Editing a minibinder against a Bacillus PRD domain

The target is a PRD domain-containing protein from the Bacillus cereus group, and the sequence here may be just one domain of it. Its site spans several helices and nearby loops, mixing hydrophobic, polar and charged side chains.

Target sequence: MIQEKLVVLRDSNTIDESVYGYAQATISLLKNNNIIKEDDEADGFITHLAMATERQRKGEAVDPMDSLVAEQIELDPNAKQAKQQWAEIAELSPISFHENELNFLYLHIITLLSNR

The binder has 77 residues and faces this site with two helices.

Starting sequence: MEEEEEGKLTKEEVEEVRKRAIERAKRQALKQYKRYIKNYQENKFSKETAEAVLEILEEEKKDLIKSQIEFILKRLQ

Backbone model:
């Protein structure tokens, strides 16, 4: 359950209060945009978002996504909508994301869009 | 359906993506585990909480690998 996960991550100081709030605001945004109906539909995306946000806060470098996967993301019919959705999500963020994080975030959003 | 142009990935290419995704996840996991250990040493929380955190971290890595593979598998056709 994503809500229990977020509490565990916050209470263990794996993420701080600002990242916790960002994750919660993102869940609300996805529901308001009718991307999800219930919180747990975004379990994988929100878990990844929280961890990626904390990595940026800590300055941790990440390797880029595999180039074959990245190419397929650009060809996906939901890619444009996923990037548009990401732009709204990114505005809520306490930090800026390194470009190497973006395709993983797009992939998760594409998955949410395809599951509707 | 754009299966002809987008479904040109071979089984070999899919397997290579899987291998590279696992290797990437291993490198990221090592950095994350170092931070997890430091956080546990600096903060007193229960063994149960520590185990829950580790499980969440491992699930996130597994989900990321699975998501890439499932996505790419749709391109075999």
């Amino acid at each position: 359950m994503i809500q229990e996960k977020l509490v565990v991550l916050r209470d263990s100081n794996t993420i701080d209060e600002s990242v916790y709030g960002y994750a919660q605001a993102t869940i609300s945004l996805l529901k308001n945009n009718n991307i999800i109906k219930e919180d747990d539909e975004a379990d994988g995306f929100i878990t990844h978002l929280a961890m990626a946000t904390e990595r940026q806060r800590k300055g941790e470098a990440v390797d880029p996504m595999d180039s074959l996967v990245a190419e397929q993301i650009e060809l996906d019919p939901n890619a444009k909508q996923a990037k548009q959705q990401w732009a709204e999500i990114a505005e809520l963020s306490p930090i800026s994301f390194h470009e190497n994080e973006l395709n993983f975030l797009y992939l998760h959003i594409i998955t949410l869009l395809s599951n509707r | 359906m754009e299966e002809e142009e987008e479904g040109k990935l071979t089984k070999e290419e899919v397997e290579e993506v899987r291998k590279r995704a696992i290797e990437r996840a291993k490198r990221q996991a090592l950095k994350q585990y170092k931070r997890y250990i430091k956080n546990y040493q600096e903060n007193k929380f229960s063994k149960e909480t520590a185990e829950a955190v580790l499980e969440i971290l491992e699930e996130e890595k597994k989900d990321l690998i699975k998501s890439q593979i499932e996505f790419i598998l749709k391109r075999l056709q």

Every structure and effect on binding here comes from a model's prediction, not from measurement. Each design makes one edit to the template, meaning the best design so far.

The first design changes Glu59 to Arg in the binder's second helix and ranks about level with the template. Glutamate forms a salt bridge with target Lys5, whereas arginine, which shares lysine's charge, finds no lasting partner. The bridge therefore seems dispensable. The edit is not kept.

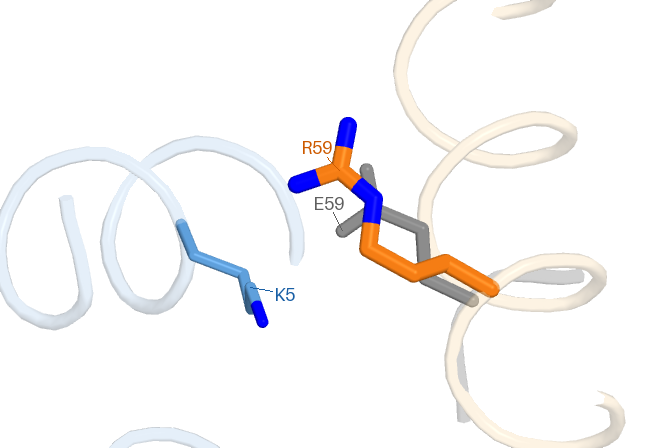
Binder Glu59 to Arg is shown near target Lys5, with the old side chain gray, the new one orange and the target residue blue. Here and below, any dashes link polar atoms that lie close in one sampled model; the text goes by what most predictions agree on, which may be fewer bonds.

Changing Ser67 to Ile, also in the second helix, is predicted to improve binding. Serine rests against target Leu107, and isoleucine reaches both Leu107 and His108. A larger, nonpolar side chain probably covers this stretch of target helix better than a small polar one. This design becomes the template.

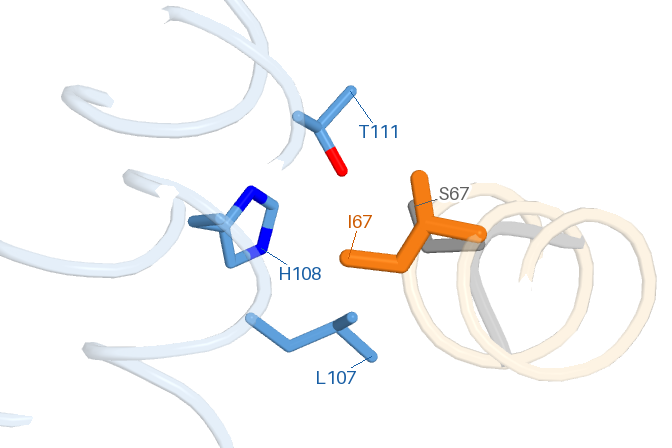
Binder Ser67 to Ile is shown with target Leu107, His108 and Thr111.

Shortening the binder's Glu60 to Asp in the second helix is predicted to be harmless. Aspartate retains the hydrogen bond and packing with target His48 but no longer reaches Thr47. Elsewhere, binder Gln28 and Lys31 pick up contacts with target Asp63. With no net gain, the template stands.

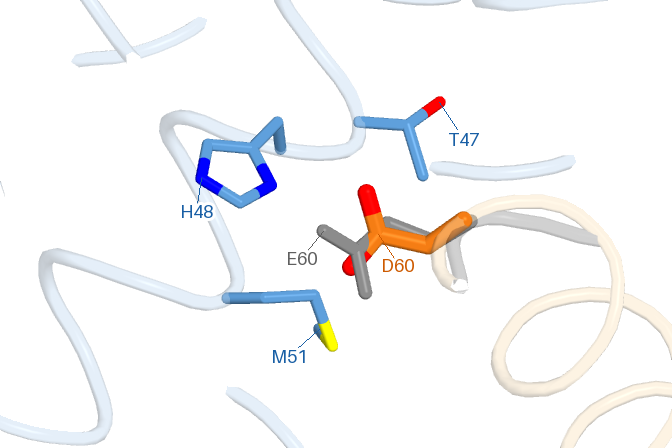
Binder Glu60 to Asp is shown with target Thr47, His48 and Met51.

One turn along, editing the binder's Asp63 to Asn leaves the ranking much the same. Both residues only graze target Gly44 and His108, so the charge probably has little to do at the interface. Aspartate stays.

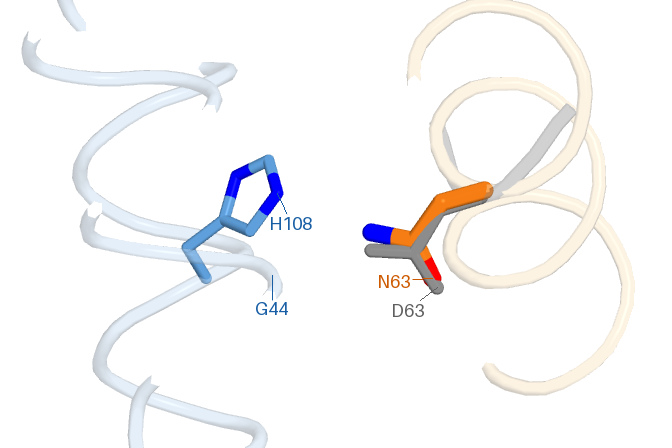
Binder Asp63 to Asn is shown with target Gly44 and His108.

The design with binder Glu60 changed to Asn is comparable by the score. Asparagine gives up the hydrogen bond to target His48 and lies against Thr47 and Met51. Taken with the aspartate result, this suggests that neither the charge nor that hydrogen bond is essential. The template is unchanged.

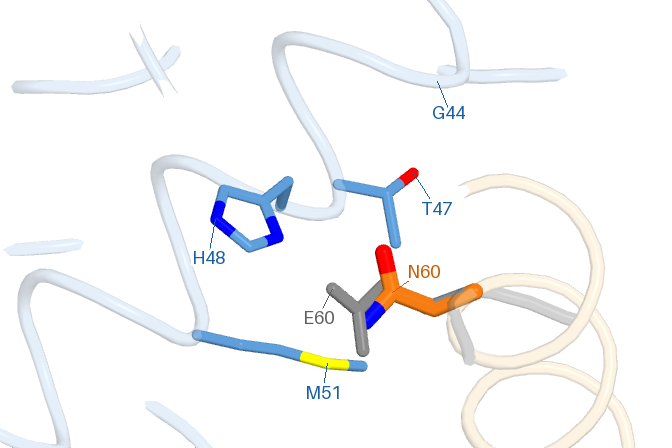
Binder Glu60 to Asn is shown with target Gly44, Thr47, His48 and Met51.

In the first helix, changing Arg35 to Lys is predicted to be neutral. Lysine preserves the salt bridge to target Glu60 and also packs against it, although binder Lys31 loses a hydrogen bond to the backbone of target Ala61. One long, positive side chain apparently stands in for another. Arginine remains in the template.

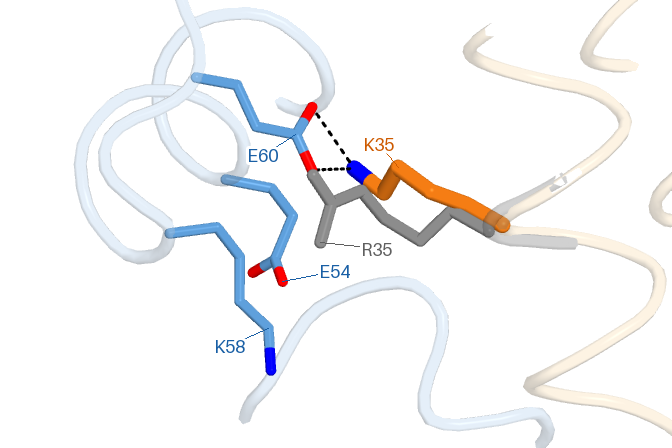
Binder Arg35 to Lys is shown with target Glu54, Lys58 and Glu60.

Editing Asn43 to His, near the end of the first helix, makes little difference to the ranking. Histidine, like asparagine, hydrogen-bonds to target Asn13 and sits against it, so the two seem to do the same job. The edit is set aside.

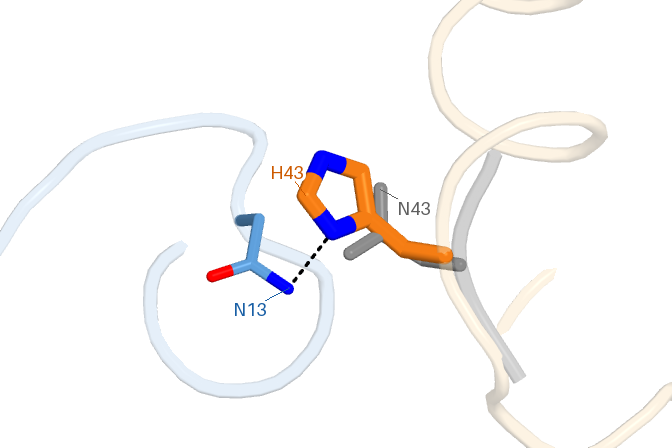
Binder Asn43 to His is shown with target Asn13.

Changing Leu9 to Tyr, in the loop before the first helix, is predicted to impair binding. Leucine touches target Gln72. Tyrosine keeps that contact, packs against Leu68 and hydrogen-bonds to its backbone. However, binder Glu13 loses contact with target Leu68, and binder Arg24 loses its hydrogen bond to the backbone of target Pro64. The bulky ring may gain its contacts by disturbing how the first helix sits. Leucine stays.

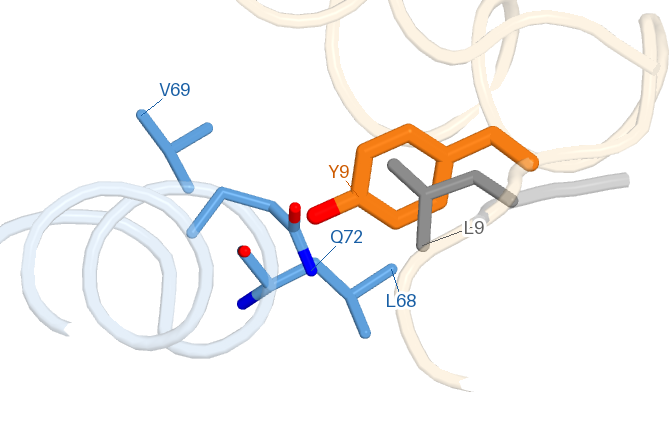
Binder Leu9 to Tyr is shown with target Leu68, Val69 and Gln72.

With Tyr40 changed to Leu in the first helix, the design ranks higher. The residue's own contacts do not explain this, since tyrosine has no stable partner and leucine only brushes target Ser12. Along the helix, though, binder Gln28 and Gln32 gain hydrogen bonds to target Glu60 and Arg55 respectively, and binder Tyr36 meets target Thr14, while binder Asn43 lets go of target Asn13. The smaller side chain may allow the helix to settle more favorably. This design becomes the template, carrying both Ile67 and Leu40.

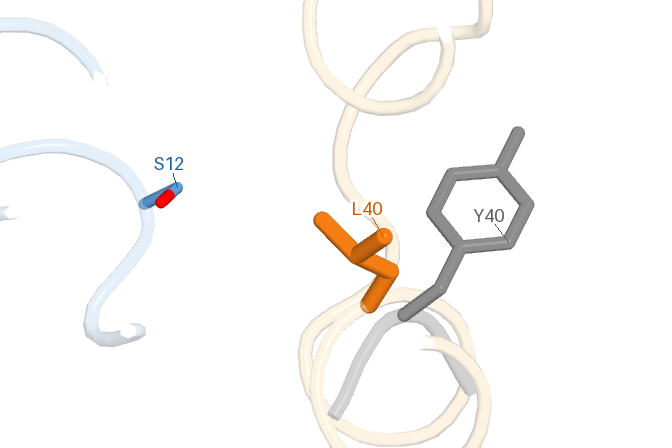
Binder Tyr40 to Leu is shown with target Ser12.

Editing Arg35 to Gly in the first helix is predicted to be harmful. In this template, arginine forms salt bridges with target Glu54 and Glu60 and lies along Lys58. Glycine makes none of these contacts, and the new hydrogen bonds from binder Gln28 and Gln32 also disappear. Lost charge pairing is a likely cause, and glycine's flexibility may also loosen the helix. The edit is dropped.

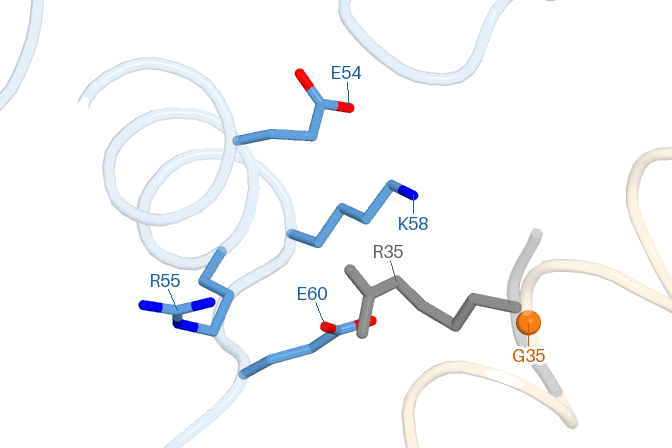
Binder Arg35 to Gly is shown with target Glu54, Arg55, Lys58 and Glu60.

In the second helix, changing Phe71 to Tyr gives a design that is inferior by the score. Phenylalanine nestles among target Val69, Gln72, Ile73, Asp76 and Leu107. Tyrosine adds hydrogen bonds to Asp76 and the Gln72 backbone but loses Val69, and binder Tyr36 and Asn39 each lose some packing. Accommodating a hydroxyl in this largely nonpolar pocket may cost more than the new bonds return. Phenylalanine is retained.

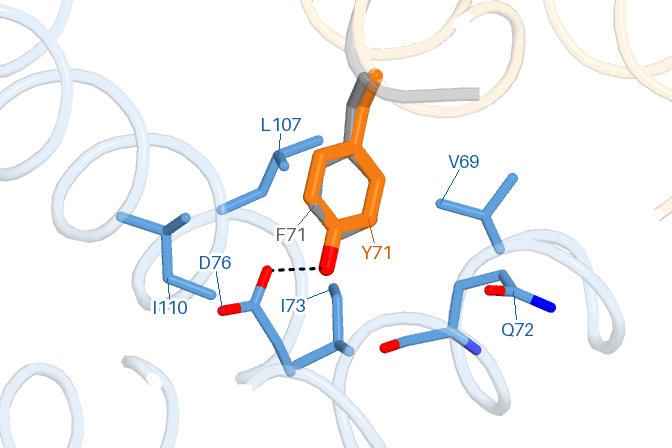
Binder Phe71 to Tyr is shown with target Val69, Gln72, Ile73, Asp76, Leu107 and Ile110.

Changing Arg20 to His in the first helix is predicted to be harmless. A salt bridge with target Asp66 gives way to a hydrogen bond and packing with the same residue, so a polar partner seems sufficient here. The template keeps arginine.

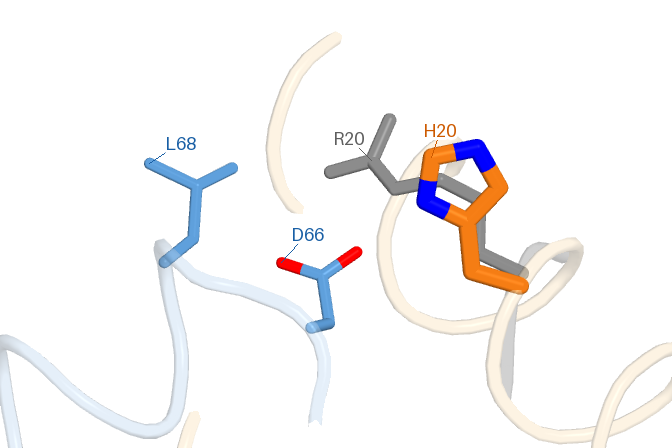
Binder Arg20 to His is shown with target Asp66 and Leu68.

The design with Tyr36 changed to Asp, in the first helix, ranks far lower. Tyrosine lies against target Thr14 and Met51, while aspartate scarcely reaches Thr14. Binder Gln28, Lys31 and Gln32 also lose contacts with target Glu60 or Arg55. A short, charged group is probably a poor replacement for a broad ring beside methionine, and the loss appears to spread along the helix. Tyrosine stays.

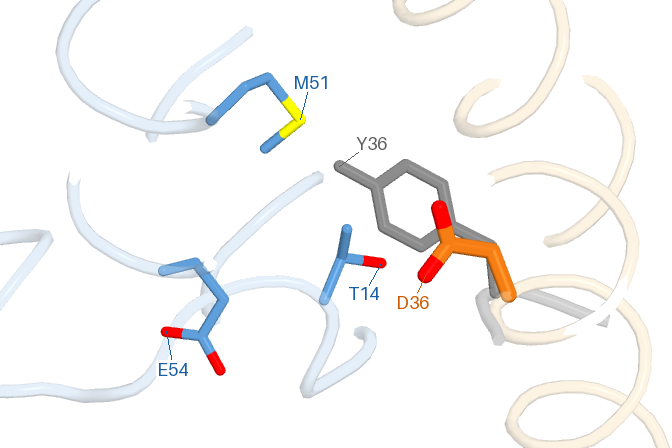
Binder Tyr36 to Asp is shown with target Thr14, Met51 and Glu54.

Editing Phe71 to Leu in the second helix yields a roughly equal ranking. Leucine holds on to target Gln72, Ile73 and Leu107 but not Val69 or Asp76, which binder Gln68 and Lys74 respectively pick up. Set beside the tyrosine result, this suggests that the pocket cares more about nonpolar character than about an aromatic ring. The edit is not carried forward.

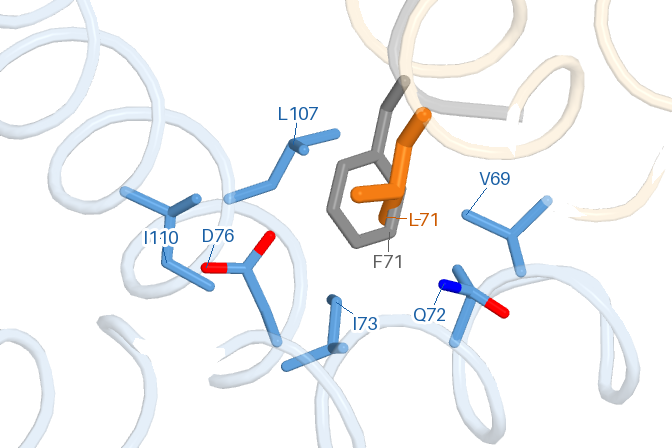
Binder Phe71 to Leu is shown with target Val69, Gln72, Ile73, Asp76, Leu107 and Ile110.

In the loop between the helices, changing Phe45 to His has little predicted effect on binding. Phenylalanine covers target Asp11, Ser12 and Asn13. Histidine still rests on Ser12 and hydrogen-bonds to its backbone and to Asn13, perhaps making up for the lost packing on this polar surface. The template stands.

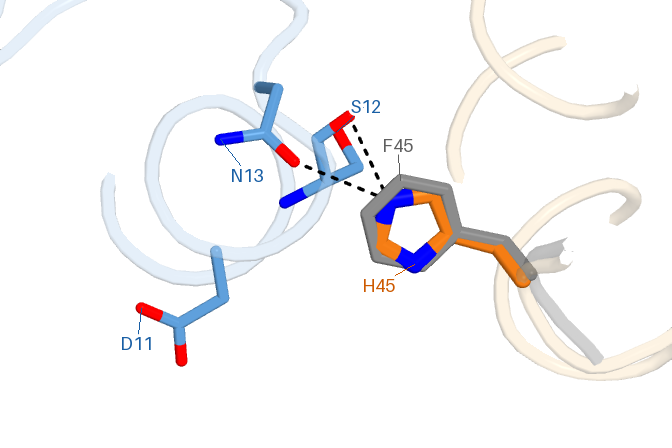
Binder Phe45 to His is shown with target Asp11, Ser12 and Asn13.

Changing Arg35 to Tyr in the first helix is predicted to impair binding severely. Tyrosine touches target Lys58 and hydrogen-bonds to it, but the salt bridges to Glu54 and Glu60 are gone, and binder Lys31, Gln32 and Asn39 lose contacts too. Since lysine is tolerated on an earlier template while glycine and tyrosine are harmful on this one, positive charge with long reach is the likely requirement. The edit is rejected.

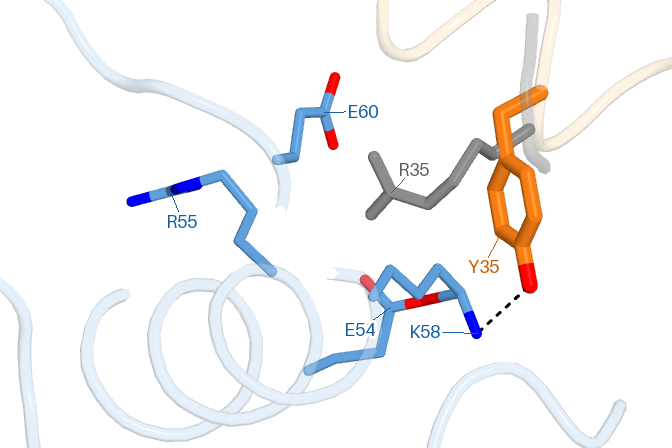
Binder Arg35 to Tyr is shown with target Glu54, Arg55, Lys58 and Glu60.

The best design overall combines Ser67 to Ile with Tyr40 to Leu. It ranks higher than the starting design, and its interface is predicted with confidence.

Final sequence: MEEEEEGKLTKEEVEEVRKRAIERAKRQALKQYKRYIKNLQENKFSKETAEAVLEILEEEKKDLIKIQIEFILKRLQ

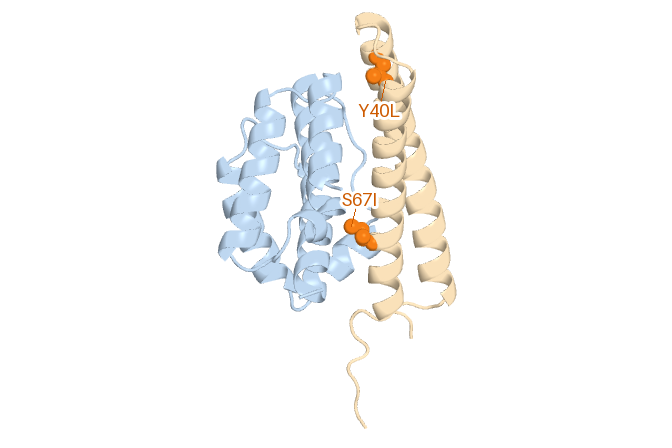
The whole final complex is shown with the target pale blue, the binder pale orange and the edited side chains, Leu40 and Ile67, as orange spheres.

For this target, the predictions favor a first helix with a long, positive side chain at binder position 35, facing target Glu54 and Glu60, and a large packing residue such as tyrosine at 36, against target Thr14 and Met51. Leucine is preferred to tyrosine at binder position 40, apparently through an indirect effect. On the second helix they favor nonpolar side chains around target Leu107: isoleucine at 67 and phenylalanine or leucine at 71. Binder positions 20, 43, 45, 59, 60 and 63 accept the polar or charged replacements tried, without gain. The predictions argue against glycine or tyrosine at 35, aspartate at 36, and tyrosine at 9 or 71, even where the new side chain adds a hydrogen bond.